# Self-Study: Fitting a Nanobody to the Thioesterase YigI

How does a small binding domain hold a surface that is greasy in one place and charged a few residues away? That is the problem posed by this site on YigI, a medium/long-chain acyl-CoA thioesterase, an enzyme that cuts fatty acyl groups from coenzyme A. The target's L37 and P38 offer a hydrophobic patch, and P35 lies close by. Around them sit acidic D21 and E118, basic R93, aromatic Y91 and the polar stretch Q16 and T17. A good binder has to bury grease against grease, match charge with opposite charge, and satisfy exposed backbone. Everything below, poses and outcomes alike, is an in silico prediction resting on how a model rates the interface; nothing has been measured.

The binder is a nanobody, and both chains are numbered sequentially from the first residue shown.

Target, YigI (possibly one domain of it): METRIRQSFAKQSMMQTFGADLTRVTEGEVQITAPVLPGSRQQHGVAHAALTFALGDTAAGYAALTRMPNDHEVMTAEIKINLLAPGAGDYLRATGRVIKPGRRLIVVTAEVHAVTDEEEKLIAILQGTMVPVAL

Starting nanobody: EVQLVESGGGLVQPGGSLRLSCAASDYSLGRPFQGWYRQAPGKGREFVAAINGSDFENYADSVKGRFTISRDNSKNTVYLQMNSLRAEDTAVYYCAAIGYSYGDRMYWGQGTQVTVSS

In the starting pose, the binder's F33 packs on P35 and its backbone hydrogen-bonds to D21. F47 covers L37 and P38, N52 reaches the backbone of A20, and F56 lies on Q16 and T17. From the third loop, I98 and M106 pack on Y91, while Y100 packs on T23.

1. What happens if the first loop's F33 becomes histidine, F33H? The phenylalanine packs on the target's P35, and its backbone hydrogen-bonds to D21. Predicted affinity falls sharply, so the starting design remains the running best. The model finds no reliable placement for the variant, which leaves no new contacts to read. A likely reason is polarity: histidine is a poorer partner than phenylalanine for a greasy proline.

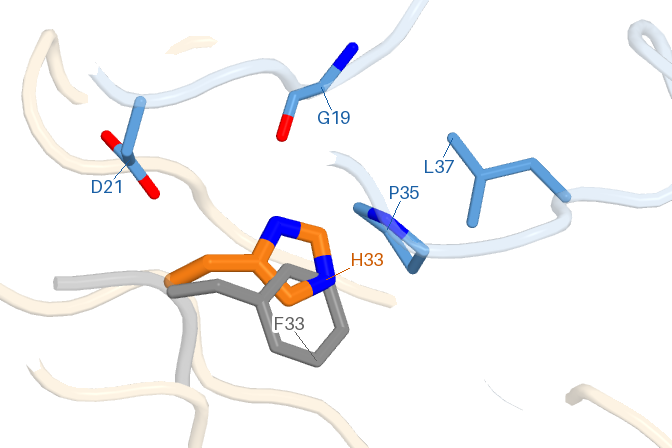
Close-up of F33H, with the old side chain in gray, the new one in orange and the target's G19, D21, P35 and L37 in blue. These views use one predicted model apiece and draw its polar contacts as dashes; the description keeps to bonds found in a majority of the models.

2. Would a residue that is greasy but not aromatic serve at position 33? The variant F33L/Y102F tests this while also removing the hydroxyl of Y102, a third-loop residue with no steady contact to the target. The pair is predicted to diminish binding severely, and the running best stands. Again no trustworthy pose emerges. Leucine lacks the flat ring that F33 lays on P35, which may matter, but the two mutations came together and the loss can't be assigned to either.

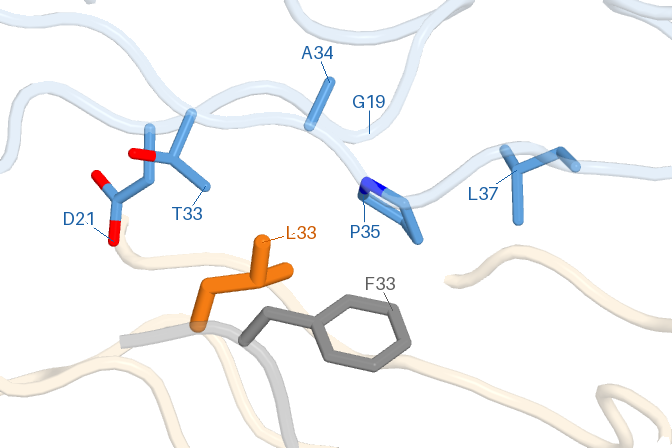
Close-up of F33L, with the target's G19, D21, T33, A34, P35 and L37.

3. Can the third loop gain by swapping an acid for an aromatic ring, D104F? In the running best, D104 sits at the edge of the interface, only grazing the target's Q31, Y91, R93 and V115. The answer is a steep drop in predicted affinity, and the mutation is not kept. The pose is lost too, so the contacts can't say why. Phenylalanine is much bulkier than aspartate, and perhaps the site has no room for it.

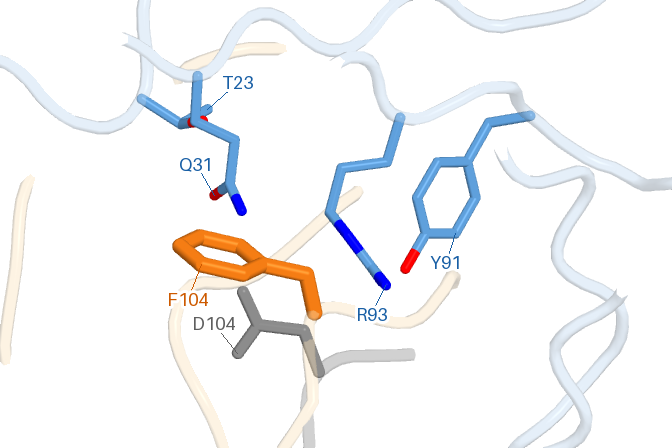
Close-up of D104F, with the target's T23, Q31, Y91 and R93.

4. What does N58H/Y102D/D104A do? In the second loop, N58 packs on the target's L37; Y102 has no steady contact, and D104 has only glancing ones. Binding is predicted to stay about level, so the running best is unchanged. The contacts do shift. H58 hydrogen-bonds through its side chain to the backbone of Q16 and packs on T17, G19 and L37, while A104 packs on R93 and its backbone bonds to Y91. M106 also gains a backbone bond to Y91 as R105 loses its own. Gains and losses may roughly cancel, though three simultaneous mutations hide their separate effects.

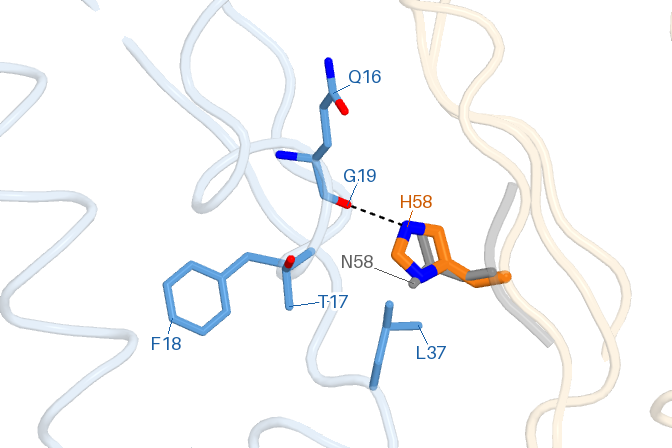
Close-up of N58H, with the target's Q16, T17, F18, G19 and L37.

5. Is there anything to win by making the first loop greasier with P32L? The proline merely grazes the target's D21. Predicted affinity hardly moves, and the mutation is not carried forward. L32 now packs on D21, but R105 loses its backbone hydrogen bond to Y91. A hydrophobic side chain against a charged aspartate is a modest reward at best, which may be why the extra contact brings no benefit.

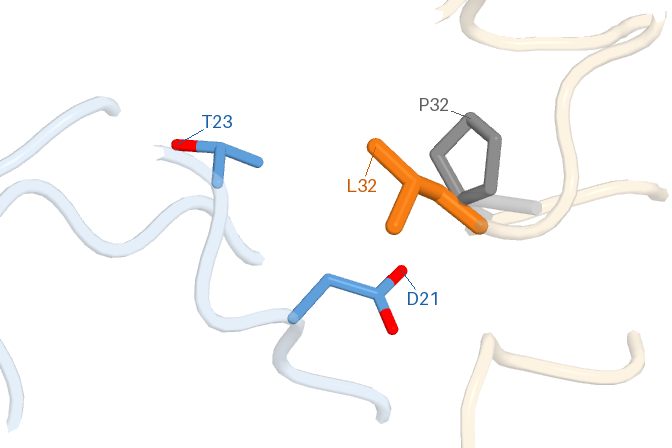
Close-up of P32L, with the target's D21 and T23.

6. Suppose histidine returns to position 58 in different company, as N58H/S101G/G103I. N58 packs on L37, whereas S101 and G103, both in the third loop, have no steady contact with the target. This variant is predicted to boost binding, and it becomes the running best with all three mutations. H58 keeps the packing on L37 and adds a side-chain hydrogen bond to the backbone of Q16. G101 and I103 still touch nothing steadily. The new bond is a plausible contributor, since histidine is both polar and large enough to pack, but the trial doesn't isolate it.

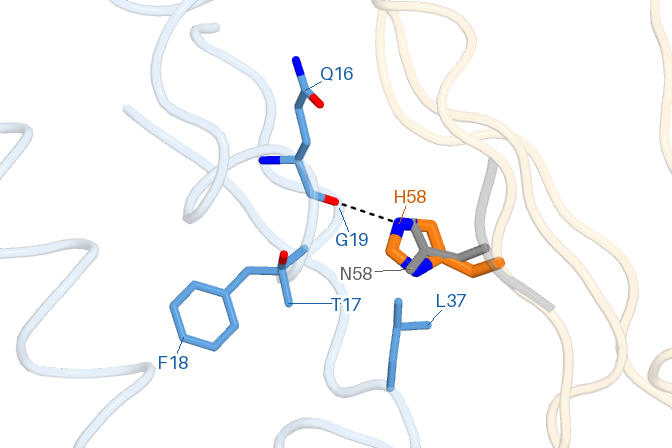
Close-up of N58H, with the target's Q16, T17, F18, G19 and L37.

7. Could the third loop do better with more polar side chains, Y100E/I103N? Y100 packs on the target's T23, and I103 has no steady contact. Predicted affinity falls, and the running best keeps Y100 and I103. N103 makes new hydrogen bonds to Q31 and R93 and packs on R93, yet E100 loses its hold on T23 and R105 loses its backbone bond to Y91. The likely lesson is that new polar contacts don't make up for what is lost elsewhere, although the cost of each mutation remains unknown.

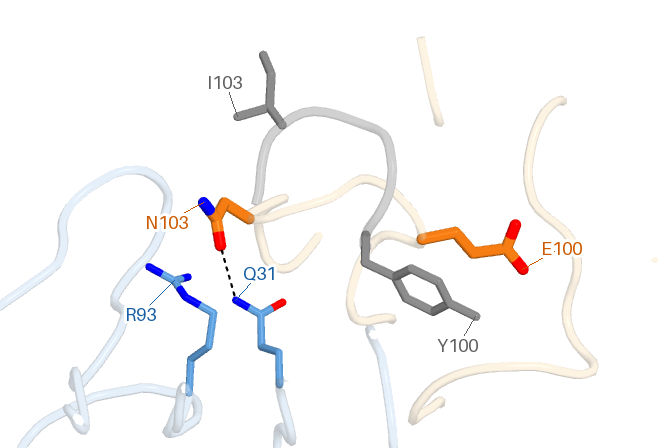
Close-up of I103N and Y100E, with the old binder laid onto the new pose and the target's Q31 and R93.

8. Is one positive charge as good as another at position 105? R105K keeps the charge in a different side chain. The arginine forms a salt bridge with the target's E118, and its backbone hydrogen-bonds to Y91. The lysine is predicted to diminish binding, so arginine stays. Oddly, K105 retains both interactions and even packs on E118. The listed contacts therefore don't explain the loss; they show only that charge alone is not enough here.

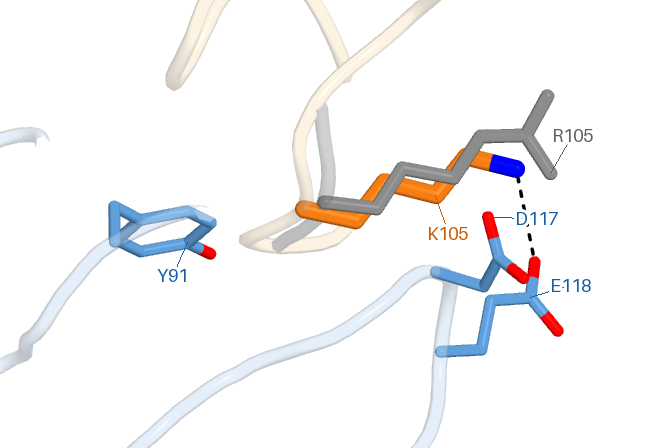
Close-up of R105K, with the target's Y91, D117 and E118.

9. What if F33 keeps its ring and gains a hydroxyl, F33Y? In the running best, F33 packs on P35 and L37, and its backbone bonds to D21. Predicted affinity is essentially unchanged, and phenylalanine is retained. Y33 still packs on P35, but the contact with L37 and the backbone bond to D21 are gone. The preserved aromatic ring probably helps the variant hold its ground.

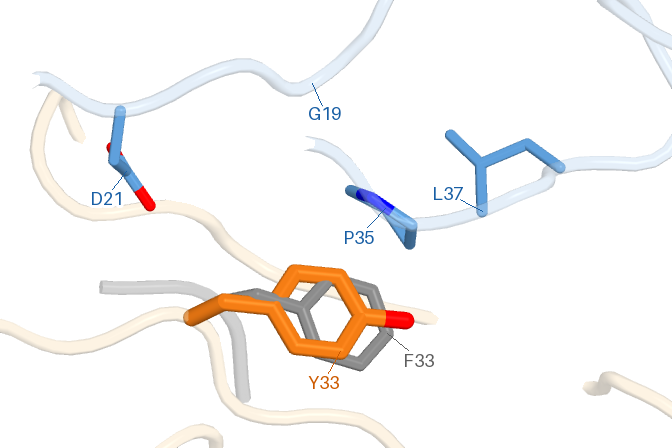
Close-up of F33Y, with the target's G19, D21, P35 and L37.

10. Does position 58 prefer pure grease, H58F? H58 packs on L37 and hydrogen-bonds through its side chain to the backbone of Q16. With phenylalanine, binding is predicted to weaken, and histidine remains. F58 packs on G19 and L37 but has lost the bond to Q16, and N52 drops its bond to the backbone of A20. Because a phenylalanine side chain can't make a conventional hydrogen bond, the lost polar contact is a reasonable explanation.

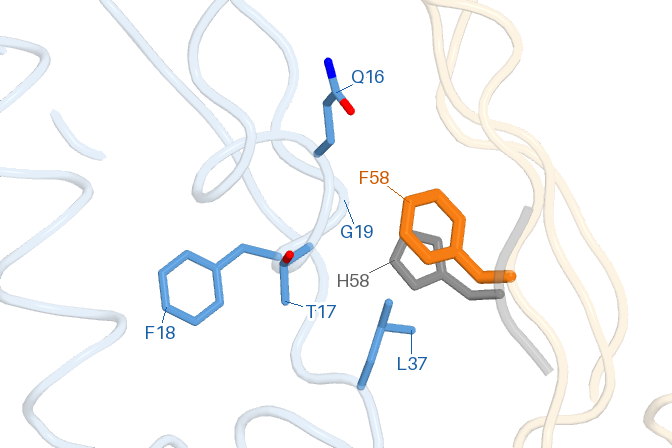
Close-up of H58F, with the target's Q16, T17, F18, G19 and L37.

11. Is a large ring needed at position 56 in the second loop, or will F56V do? In the running best, F56 packs on the target's Q16. Predicted affinity rises, and V56 joins the running best. The valine still packs on Q16, and nearby N52 now packs on D21. Perhaps the smaller side chain lets the loop settle more closely.

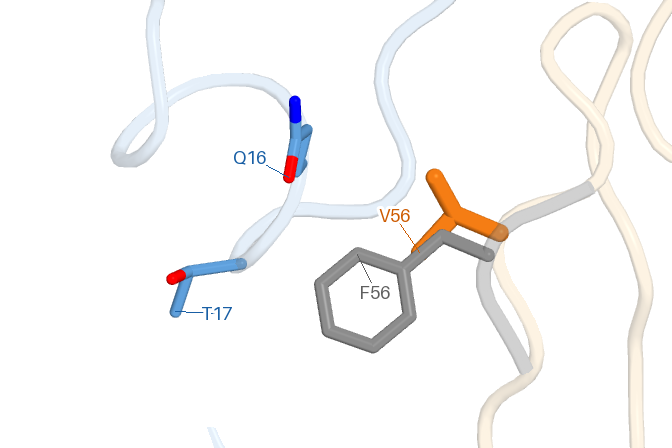
Close-up of F56V, with the target's Q16 and T17.

12. What does a negative charge do at position 102 when tested alone, Y102D? The tyrosine has no steady target contact. The outcome is close to a tie, so Y102 stays. D102 touches nothing steadily either, and a side chain free of the target before and after would be expected to matter little.

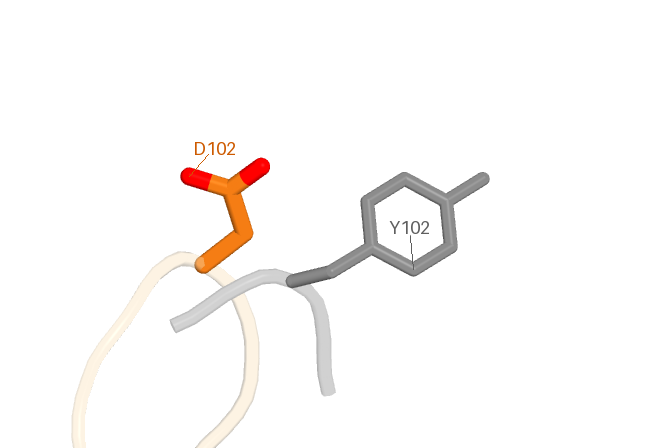
Close-up of Y102D, where no target residue is close enough to be drawn.

13. Can three side chains be reshaped together, P32N/F33I/Y100L? P32 grazes D21, F33 packs on P35 while its backbone bonds to D21, and Y100 packs on T23. Binding is predicted to suffer badly, and none of the mutations is kept. L100 still packs on T23, and D104 now packs on R93, but I33 packs on D21 instead of P35 and its backbone bond is gone. Losing both aromatic rings is a plausible cause, with the blame undivided.

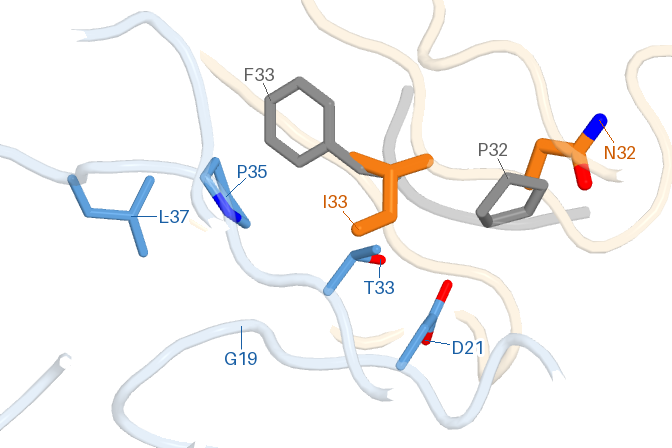
Close-up of F33I and P32N, with the target's G19, D21, T33, P35 and L37.

14. How much rests on two large third-loop side chains? Y100A/R105A trims both. Y100 packs on T23; R105 packs on E118, forms a salt bridge with it, and bonds to Y91 through its backbone. Predicted affinity plunges, and both residues stay. A100 and A105 are left with only passing contacts, and N52 no longer packs on D21. Alanine has neither a ring nor a charge, so the loss is unsurprising, though its shares are unknown.

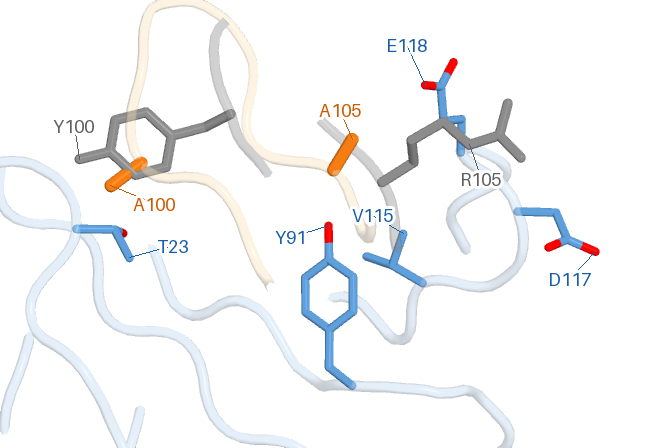
Close-up of R105A and Y100A, with the target's T23, Y91, V115, D117 and E118.

15. What of N52D/I98A/R105A, which touches both loops? N52 packs on G19 and D21 and hydrogen-bonds to the backbone of A20, I98 packs on Y91, and R105 pairs with E118. The variant is predicted to bind far more weakly, leaving the running best intact. No dependable pose survives to show new contacts. The mutations put an acid near acidic D21, shrink a greasy contact and erase a positive charge; any of these could hurt, and the trial can't rank them.

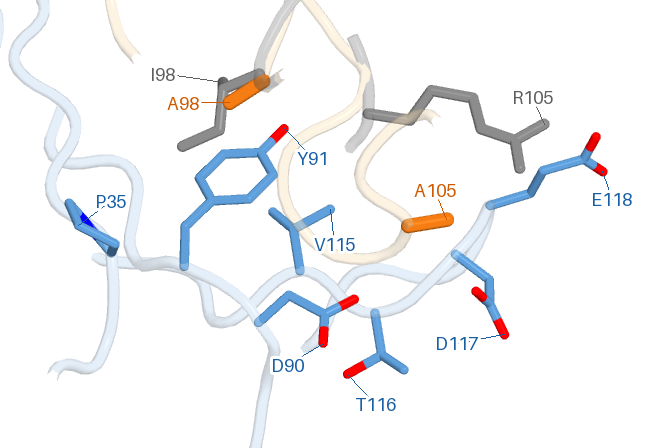
Close-up of R105A and I98A, with the variant laid onto the earlier design's pose and the target's P35, D90, Y91, V115, T116, D117 and E118.

16. Would a slightly larger aliphatic residue improve on valine, V56L? V56 packs on Q16. The change sends predicted affinity down steeply, and valine is kept. The model offers no reliable pose for L56. Size alone is not a satisfying reason, because the still larger phenylalanine was workable here, and the contacts leave the result unexplained.

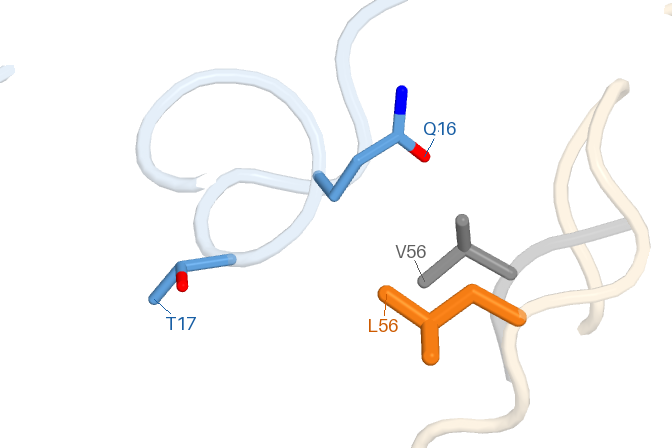
Close-up of V56L, with the target's Q16 and T17.

17. Finally, what do two polar replacements bring, P32K/S54Q? Both P32, in the first loop, and S54, in the second, do no more than brush against D21. Predicted affinity rises, and both mutations enter the running best. Q54 now packs on A10, while K32 still only skims D21. The longer glutamine may help by reaching new surface, and lysine's positive charge suits an acidic neighbor, but the two are not separated.

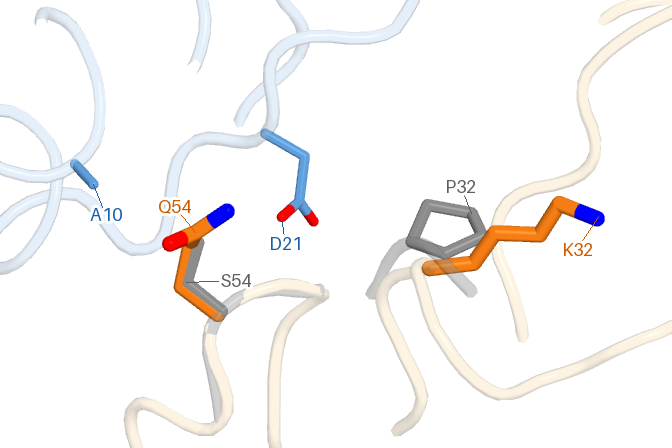
Close-up of S54Q and P32K, with the target's A10 and D21.

This last variant is the overall best, predicted to bind far better than the start, with a modelled interface of moderate confidence. It carries P32K, S54Q, F56V, N58H, S101G and G103I. In its pose, H58 reaches the backbone of both Q16 and T17, Y100 hydrogen-bonds to T33, and D104 forms a salt bridge with R93.

Final nanobody: EVQLVESGGGLVQPGGSLRLSCAASDYSLGRKFQGWYRQAPGKGREFVAAINGQDVEHYADSVKGRFTISRDNSKNTVYLQMNSLRAEDTAVYYCAAIGYGYIDRMYWGQGTQVTVSS

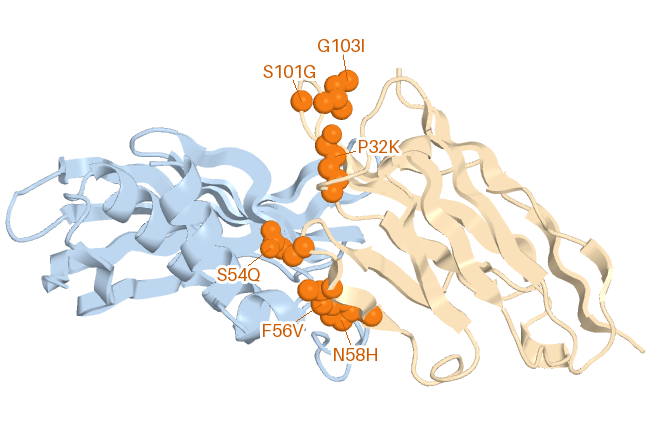
The whole final complex, with the target in pale blue, the binder in pale orange and the side chains that differ from the start as orange spheres.

What, then, does this target want from a binder? The predictions favor an aromatic residue at position 33, against P35: phenylalanine and tyrosine are close to equal, histidine fails alone, and leucine and isoleucine fail in company. Position 58 calls for a side chain that can both pack on L37 and hydrogen-bond to backbone near Q16; histidine does both and beats phenylalanine directly. Position 56 favors valine, and leucine is best avoided even though the reason is unclear.

In the third loop, arginine at 105 is preferred for E118, and lysine is not an equal substitute. Tyrosine at 100 looks valuable against T23, though each replacement arrived with other mutations. At 104, a bulky phenylalanine is a poor choice; aspartate can pair with R93, but alanine was tolerated within a level trio, so the need for that charge is unsettled. Position 102 is forgiving. I98 and N52 appear worth keeping, on the thinner evidence of one combined variant. F47, G53 and M106 also contribute contacts, but were never varied. Lysine at 32 and glutamine at 54 are favored as a pair. The broad pattern is to keep the ring on P35, meet charge with opposite charge, and be wary of trading an established contact for a new one.